A phenylalanine on a loop, with a glycine and a serine for neighbours, is the most distinctive residue of this site, which also has several arginines. The target is an HTH LytTR-type domain-containing protein from Ligilactobacillus saerimneri, possibly just one domain of it, and the binder is a nanobody.

Target sequence: MHVSFEPDTNLGPGEISIAVRAAEQTPAITALIHDIHRLVGKSRTVLPVRTNDRVLMLKYQNIILIEVNREVLTITTTDQTITTRGHLHQIVQELGPTFVQVSRYAILNLDHLQALEAGFSGAMVARLSANHRTTVSRRYLKQLEQRLGI

Starting nanobody: QVQLQESGGGLVQAGGSLRLSCAASEHTLRIFDLGWFRQAPGKEREFVAAIEVVDDDTYYADSVKGRFTISRDNAKRTQYLQMSSLKPEDTAVYYCAALALIQTNGVTETKTYWGQGTQVTVSS

Every structure and outcome here reflects how a predictive model sees the interface, and none comes from the bench. Numbering runs sequentially along each chain, without an antibody scheme.

The phenylalanine is the target's Phe120, and the nanobody meets it with Asp33, Phe37, Ala97, Leu99 and Thr112. CDR2 faces the target's Arg104, Arg138 and Arg139, while CDR3 runs along its strand from Asn131 to Arg133. Each mutant is built on the reference, the best design so far, and compared with it.

## Mutant 1: positions 32 and 57

The mutations are phenylalanine 32 to asparagine in CDR1 and aspartate 57 to asparagine in CDR2. Phe32 rests on the target's Val125 and Thr135, and Asp57 forms a salt bridge with its Arg139. Predicted affinity is lower. Asn32 keeps both neighbours and hydrogen bonds to Thr135, but Asn57 only grazes Arg138 and Arg139. Either the lost charge pair or the loss of nonpolar surface could be responsible.

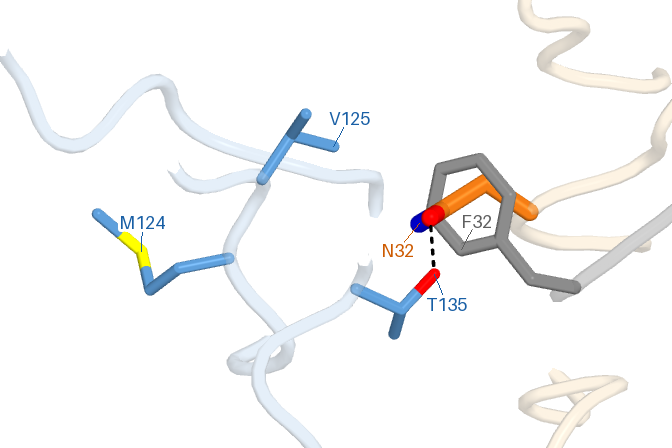
Phenylalanine 32 to asparagine near the target's Val125 and Thr135, with the old side chain gray, the new one orange and target residues blue. In every panel, a dashed line is a polar contact in that particular model; some don't hold up in repeat predictions, and the text doesn't count them.

## Mutant 2: positions 32 and 50

Here phenylalanine 32 to glutamine accompanies alanine 50 to tyrosine. Phe32 covers the target's Val125 and Thr135, while Ala50 in CDR2 just brushes its Arg138. The pair is predicted to diminish binding. The model cannot place this mutant reliably, so crowding by the tyrosine and a poorly suited polar glutamine are both only guesses.

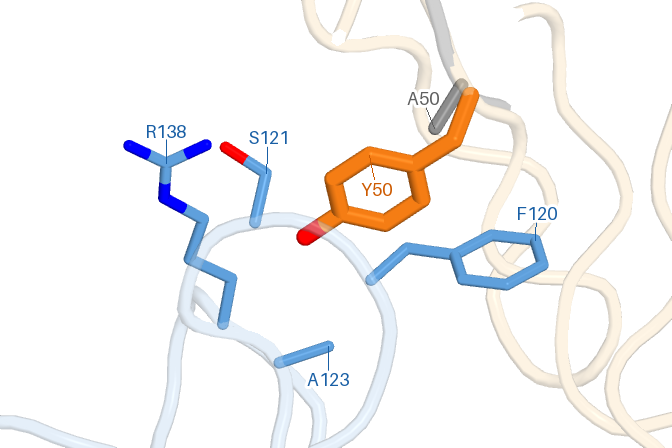
Alanine 50 to tyrosine, with the target's Phe120, Ser121, Ala123 and Arg138.

## Mutant 3: positions 35 and 110

This one combines glycine 35 to leucine in CDR1 with threonine 110 to histidine in CDR3. Gly35 lies at the edge of contact with the target's Phe120, and Thr110 touches its Val125. The result is a large predicted loss, with no trustworthy bound arrangement. Both replacements add bulk, possibly more than the interface has room for.

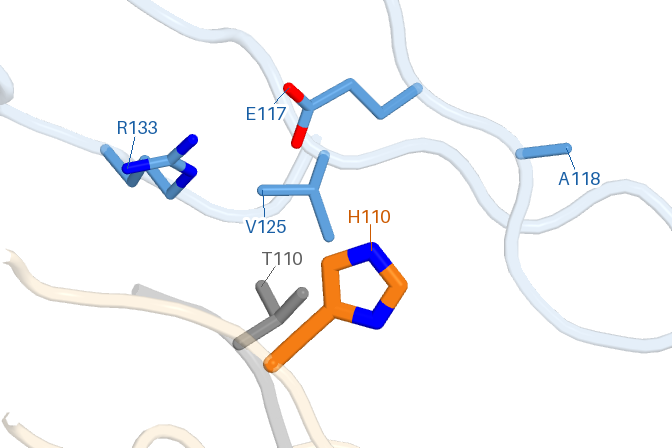
Threonine 110 to histidine, with the target's Glu117, Val125 and Arg133.

## Mutant 4: position 54

Valine 54 to alanine trims a CDR2 side chain that leans on the target's Tyr105. Predicted affinity is essentially unchanged, and the reference stays. Ala54 still reaches Tyr105, which suggests that valine's extra methyl groups add little. The nanobody's Thr110 slips off the target's Val125 at no evident cost.

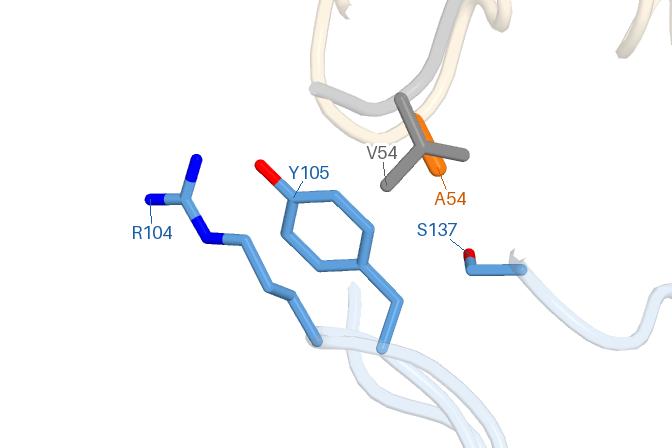
Valine 54 to alanine, with the target's Arg104, Tyr105 and Ser137.

## Mutant 5: positions 99 and 110

Both mutations are in CDR3: leucine 99 to valine and threonine 110 to aspartate. Leu99 lies against the target's Gly119 and Phe120, and Thr110 against its Val125. This mutant is less likely to bind, by the model, and its placement is uncertain. Valine may be too short for the Phe120 loop, or aspartate may be repelled by the target's nearby Glu117.

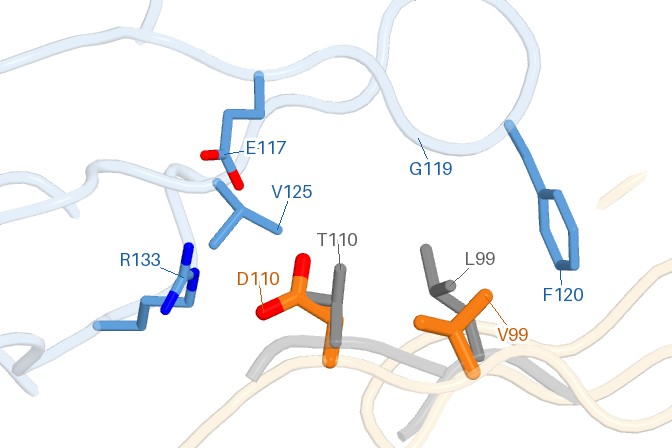
Leucine 99 to valine and threonine 110 to aspartate, overlaid on the earlier design's pose, with the target's Glu117, Gly119, Phe120 and Val125.

## Mutant 6: position 99

Leucine 99 to isoleucine changes only the branching of the side chain against the target's Gly119 and Phe120. The swap gives a predicted loss. Ile99 touches the same residues, but the target's Ser121 trades the nanobody's Phe47 for Ala50 and Tyr59. The contacts offer no clear explanation, though branching next to the backbone may fit less well here, as it might with valine.

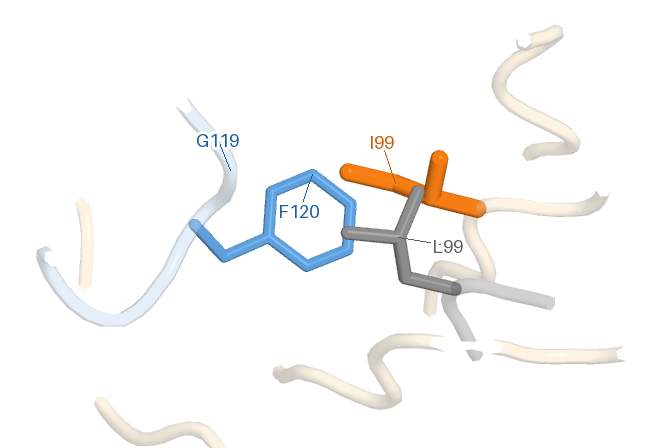
Leucine 99 to isoleucine, with the target's Gly119 and Phe120.

## Mutant 7: positions 101 and 108

CDR3 receives leucine 101 to isoleucine and threonine 108 to glutamine. Both original residues touch the target's Arg133, and Thr108 hydrogen bonds through its backbone to Asn131 and Arg133. Predicted affinity is higher, and this becomes the reference.

Ile101 now also reaches the target's Val125. Gln108 gives up the Asn131 bond but lies against His132 and adds a hydrogen bond to the Arg133 backbone. Elsewhere, the nanobody's Asp33 gains hydrogen bonds to the target's Ser121. A closer fit along the strand is a plausible reason, although neither mutation can be credited alone.

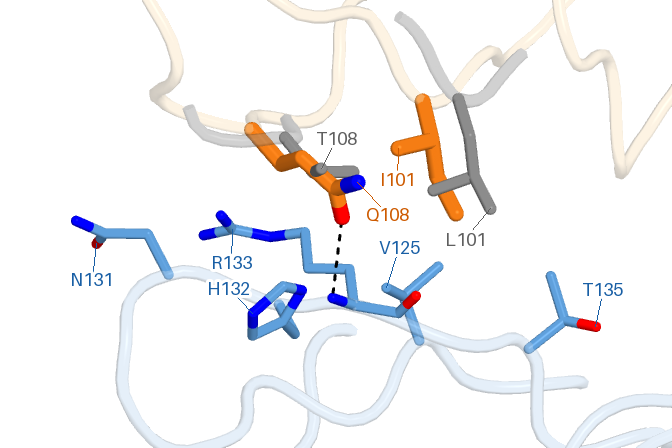
Leucine 101 to isoleucine and threonine 108 to glutamine, with the target's Val125, Asn131, His132 and Arg133.

## Mutant 8: position 59

Tyrosine 59 to lysine replaces a CDR2 ring that contacts the target's Ser121 and Arg138. The mutation is predicted to boost binding and is carried forward. Lys59 keeps only the Ser121 contact, but the backbone of neighbouring Thr58 now hydrogen bonds to the target's Arg138, and Asp57 settles against its Arg139. Since lysine has no charge attraction to arginine, the benefit may come from removing the ring and letting CDR2 sit closer.

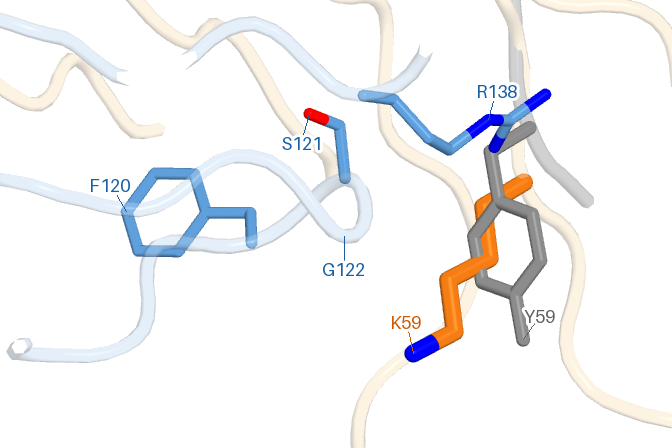
Tyrosine 59 to lysine, with the target's Phe120, Ser121 and Arg138.

## Mutant 9: positions 55 and 57

CDR2 takes aspartate 55 to serine and aspartate 57 to threonine. Asp55 forms salt bridges with the target's Arg104 and Arg139, and Asp57 also pairs with Arg139. Predicted affinity comes out lower. Ser55 hardly reaches Arg139, and Thr57 rests on Arg138 instead. Small neutral side chains probably cannot replace carboxylates on such a positive patch.

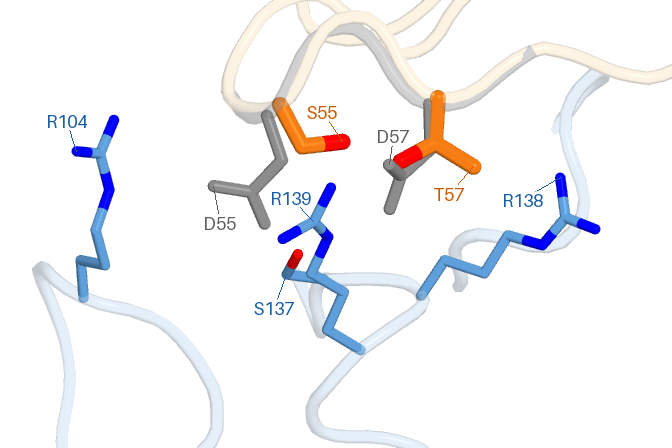
Aspartate 55 to serine and aspartate 57 to threonine, with the target's Arg104, Arg138 and Arg139.

## Mutant 10: positions 32 and 55

Phenylalanine 32 to proline is paired with aspartate 55 to lysine. Phe32 sits on the target's Val125 and Thr135, and Asp55 bridges its Arg104 and Arg139. By the model, this mutant is far less likely to bind, and no dependable pose emerges. Lysine would bring a positive charge up to the arginines, while proline could alter the CDR1 backbone. This pair alone cannot separate those effects.

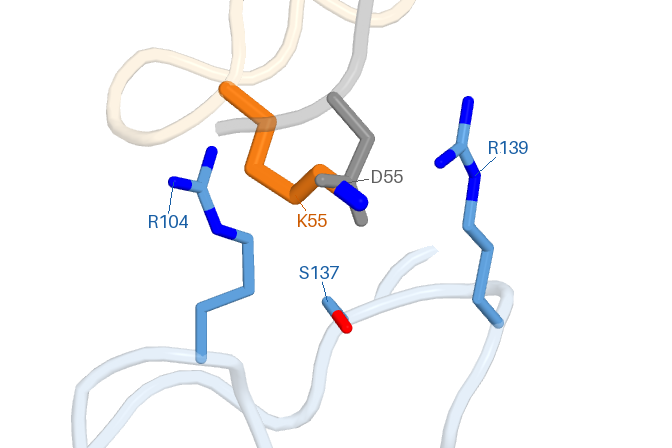
Aspartate 55 to lysine, with the target's Arg104, Ser137 and Arg139.

## Mutant 11: positions 28 and 54

The mutations are threonine 28 to isoleucine and valine 54 to isoleucine. Thr28 in CDR1 has no lasting contact with the target, while Val54 touches its Tyr105 and makes a backbone hydrogen bond to its Arg104. Together they bring a predicted gain, and both join the reference.

Ile54 keeps those interactions and extends to the target's Thr135, and the nanobody's Thr110 gains a hydrogen bond to the target's Arg133. The longer reach at 54 may help. Ile28 still has no steady partner, but an indirect contribution remains possible.

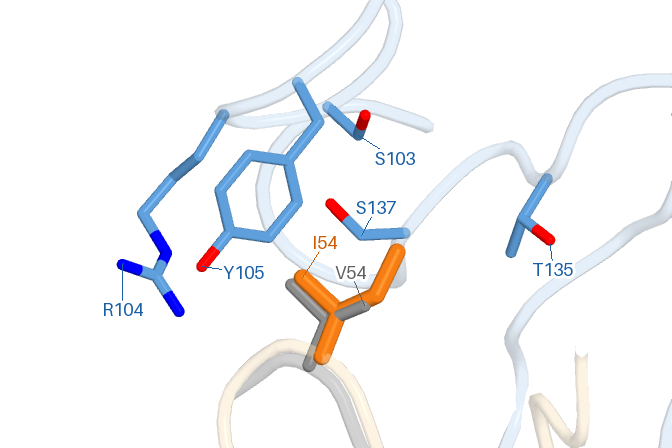
Valine 54 to isoleucine, with the target's Arg104, Tyr105 and Thr135.

## Mutant 12: positions 103 and 107

Glutamine 103 to glutamate comes with valine 107 to leucine, both in CDR3. Gln103 has no regular target partner, and Val107 touches the target's Asn131. Predicted affinity holds level, so neither is kept. Glu103 remains unengaged, Leu107 meets the same asparagine, and the nanobody's Gln108 adds a backbone hydrogen bond to it without apparent benefit.

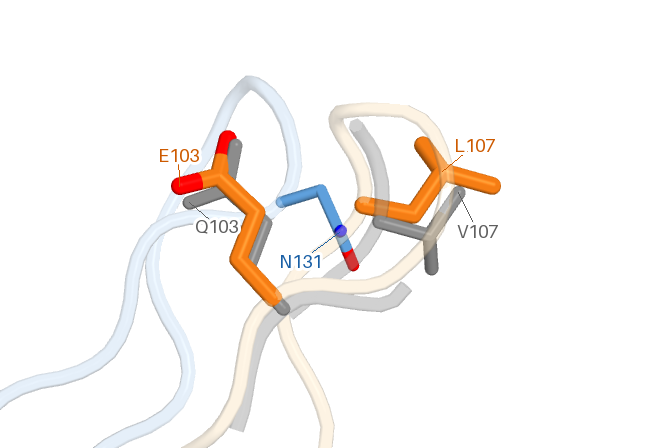
Valine 107 to leucine and glutamine 103 to glutamate, with the target's Asn131.

## Mutant 13: positions 102 and 107

Valine 107 to leucine returns, now with isoleucine 102 to valine. Val107 contacts the target's Asn131, whereas Ile102 has no consistent contact. The model sees no real difference in binding, and the reference stands. Leu107 and Gln108 behave as in the previous mutant, and Val102 finds no partner. This part of CDR3 seems tolerant of modest changes.

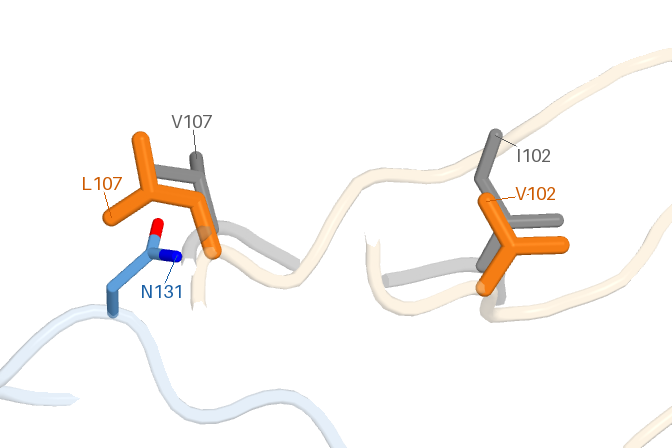
Valine 107 to leucine and isoleucine 102 to valine, with the target's Asn131.

## Mutant 14: positions 52 and 54

Glutamate 52 to aspartate and isoleucine 54 to alanine both shorten CDR2 side chains. Glu52 touches the target's Ala123 and Ser137 and hydrogen bonds to its Arg138 backbone. Ile54 spans the target's Tyr105 and Thr135 and bonds to Arg104. Predicted affinity is much lower.

Asp52 keeps the charge but scarcely reaches the target, and Ala54 retains only its backbone bond to Arg104. Alanine was tolerated in mutant 4, which points toward the shortened acid, though the loss of isoleucine's contacts may add to the cost.

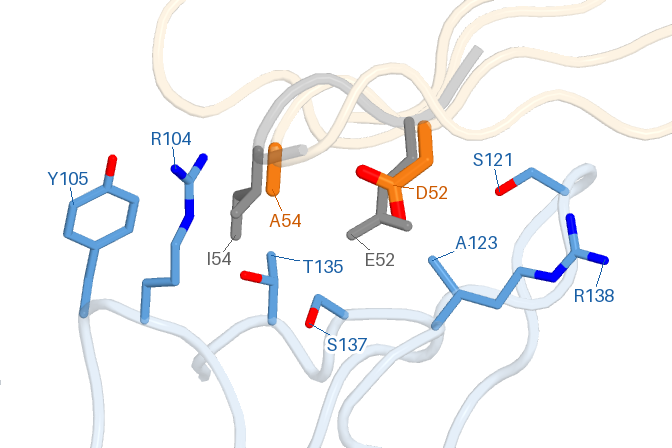
Glutamate 52 to aspartate and isoleucine 54 to alanine, with the target's Tyr105, Thr135, Ser137 and Arg138.

## Mutant 15: positions 54 and 109

Here the mutations are isoleucine 54 to glutamate and glutamate 109 to tyrosine. Ile54 meets the target's Arg104, Tyr105 and Thr135, and Glu109 in CDR3 only skims its Arg133. There is neither a predicted gain nor a loss, so the reference is retained. Glu54 leaves Thr135 but hydrogen bonds to Ser137 and the Arg104 backbone, while Tyr109 stays marginal. Polar contacts at 54 can apparently substitute for nonpolar ones.

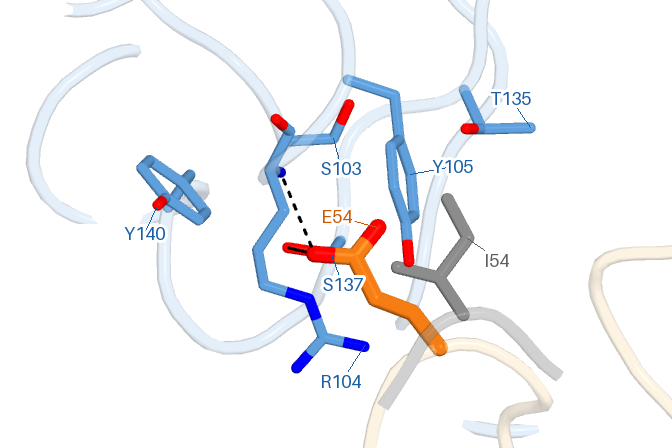
Isoleucine 54 to glutamate, with the target's Ser103, Arg104, Tyr105 and Ser137.

## Mutant 16: positions 54 and 110

Isoleucine 54 to threonine is combined with threonine 110 to aspartate. Ile54 contacts the target's Arg104, Tyr105 and Thr135, and Thr110 now hydrogen bonds to both its Glu117 and its Arg133. The combination is predicted to diminish binding sharply.

Thr54 hydrogen bonds to Thr135 but loses the Arg104 bond, and the nanobody's Glu52 lets go of the target's Arg138 backbone. Asp110 gains a salt bridge to Arg133 yet sits close to the negative Glu117. Given how tolerant position 54 appears, that repulsion is the likelier cause.

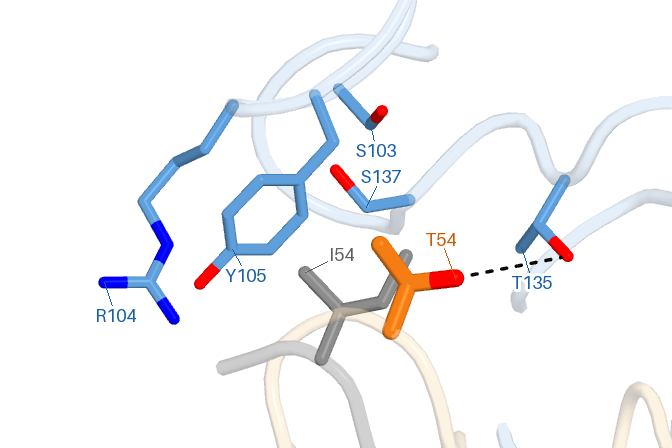
Isoleucine 54 to threonine, with the target's Arg104, Tyr105 and Thr135.

## Mutant 17: position 32

Phenylalanine 32 to proline now appears alone, replacing the ring over the target's Val125 and Thr135. Predicted affinity stays about the same, and the mutation is not adopted. Pro32 touches both residues, so a compact nonpolar ring seems sufficient. This shifts suspicion for mutant 10 toward Lys55, although the reference has changed since then.

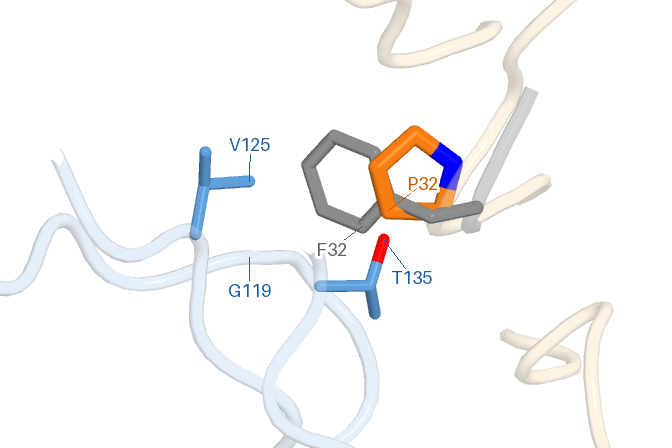
Phenylalanine 32 to proline, with the target's Gly119, Val125 and Thr135.

## Mutant 18: positions 52 and 110

Glutamate 52 to tryptophan goes with threonine 110 to histidine. Glu52 lies by the target's Ala123 and Ser137 and bonds to its Arg138 backbone, while Thr110 links its Glu117 and Arg133. The predicted loss is large.

Trp52 spreads onto the target's Met124 and Val136 but gives up the Arg138 backbone bond. His110 holds Glu117 and loses Arg133, and the nanobody's Ile54 loses its bond to the target's Arg104. The added bulk probably disrupts a polar network that extra contact area cannot replace.

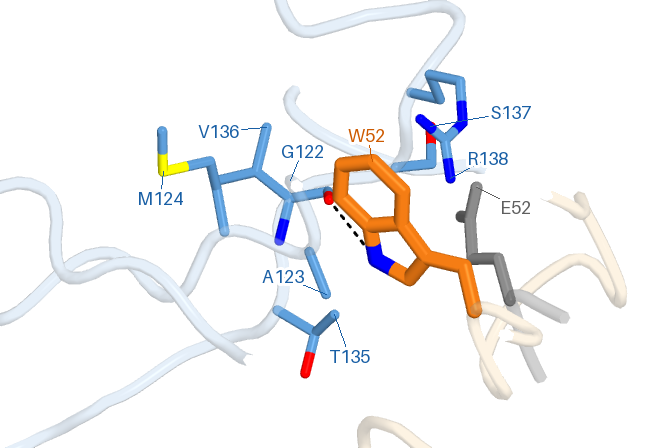
Glutamate 52 to tryptophan, with the target's Ala123, Met124, Val136 and Arg138.

## What this target wants

The best design is mutant 11, with Ile28, Ile54, Lys59, Ile101 and Gln108 as its differences from the start. Its predicted affinity is much higher than the starting nanobody's, and its interface is modelled with confidence.

Final nanobody: QVQLQESGGGLVQAGGSLRLSCAASEHILRIFDLGWFRQAPGKEREFVAAIEVIDDDTKYADSVKGRFTISRDNAKRTQYLQMSSLKPEDTAVYYCAALAIIQTNGVQETKTYWGQGTQVTVSS

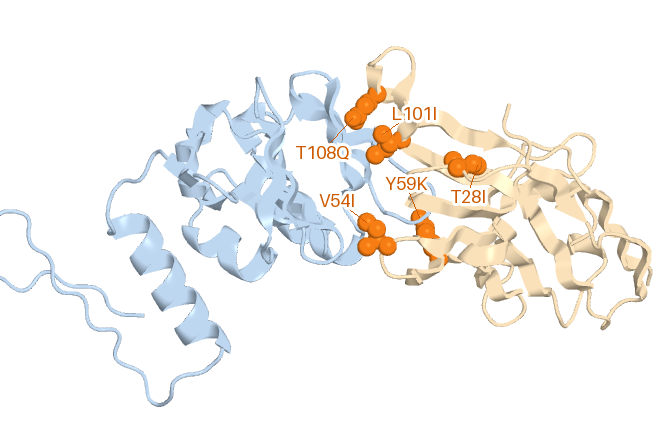
The final complex, with the target pale blue, the nanobody pale orange and side chains that differ from the start as orange spheres.

The predictions favor a close fit around the target's Phe120, provided by the nanobody's Phe37, Ala50, Ala97, Leu99 and Thr112, with Asp33 hydrogen bonding to the same loop. At 99, leucine is preferred to isoleucine.

Facing the target's Arg104, Arg138 and Arg139, they favor an acidic CDR2: aspartates at 55 and 57, and a glutamate at 52 long enough to reach the Arg138 backbone. Lysine does better than tyrosine at 59. Position 54 is flexible, with isoleucine and glutamate both workable, and position 32 accepts phenylalanine or proline.

Along the target's Val125 and Arg133, the favored combination is Ile101 with Gln108, plus a small neutral Thr110 that can bond to both Glu117 and Arg133.

The changes to avoid, by these predictions, are neutralizing or reversing the CDR2 charges, shortening or enlarging 52, putting aspartate or histidine at 110, and adding bulk at 35 or 50. These warnings all come from paired mutations, so each is less certain than the single-mutation results at 59 and 99.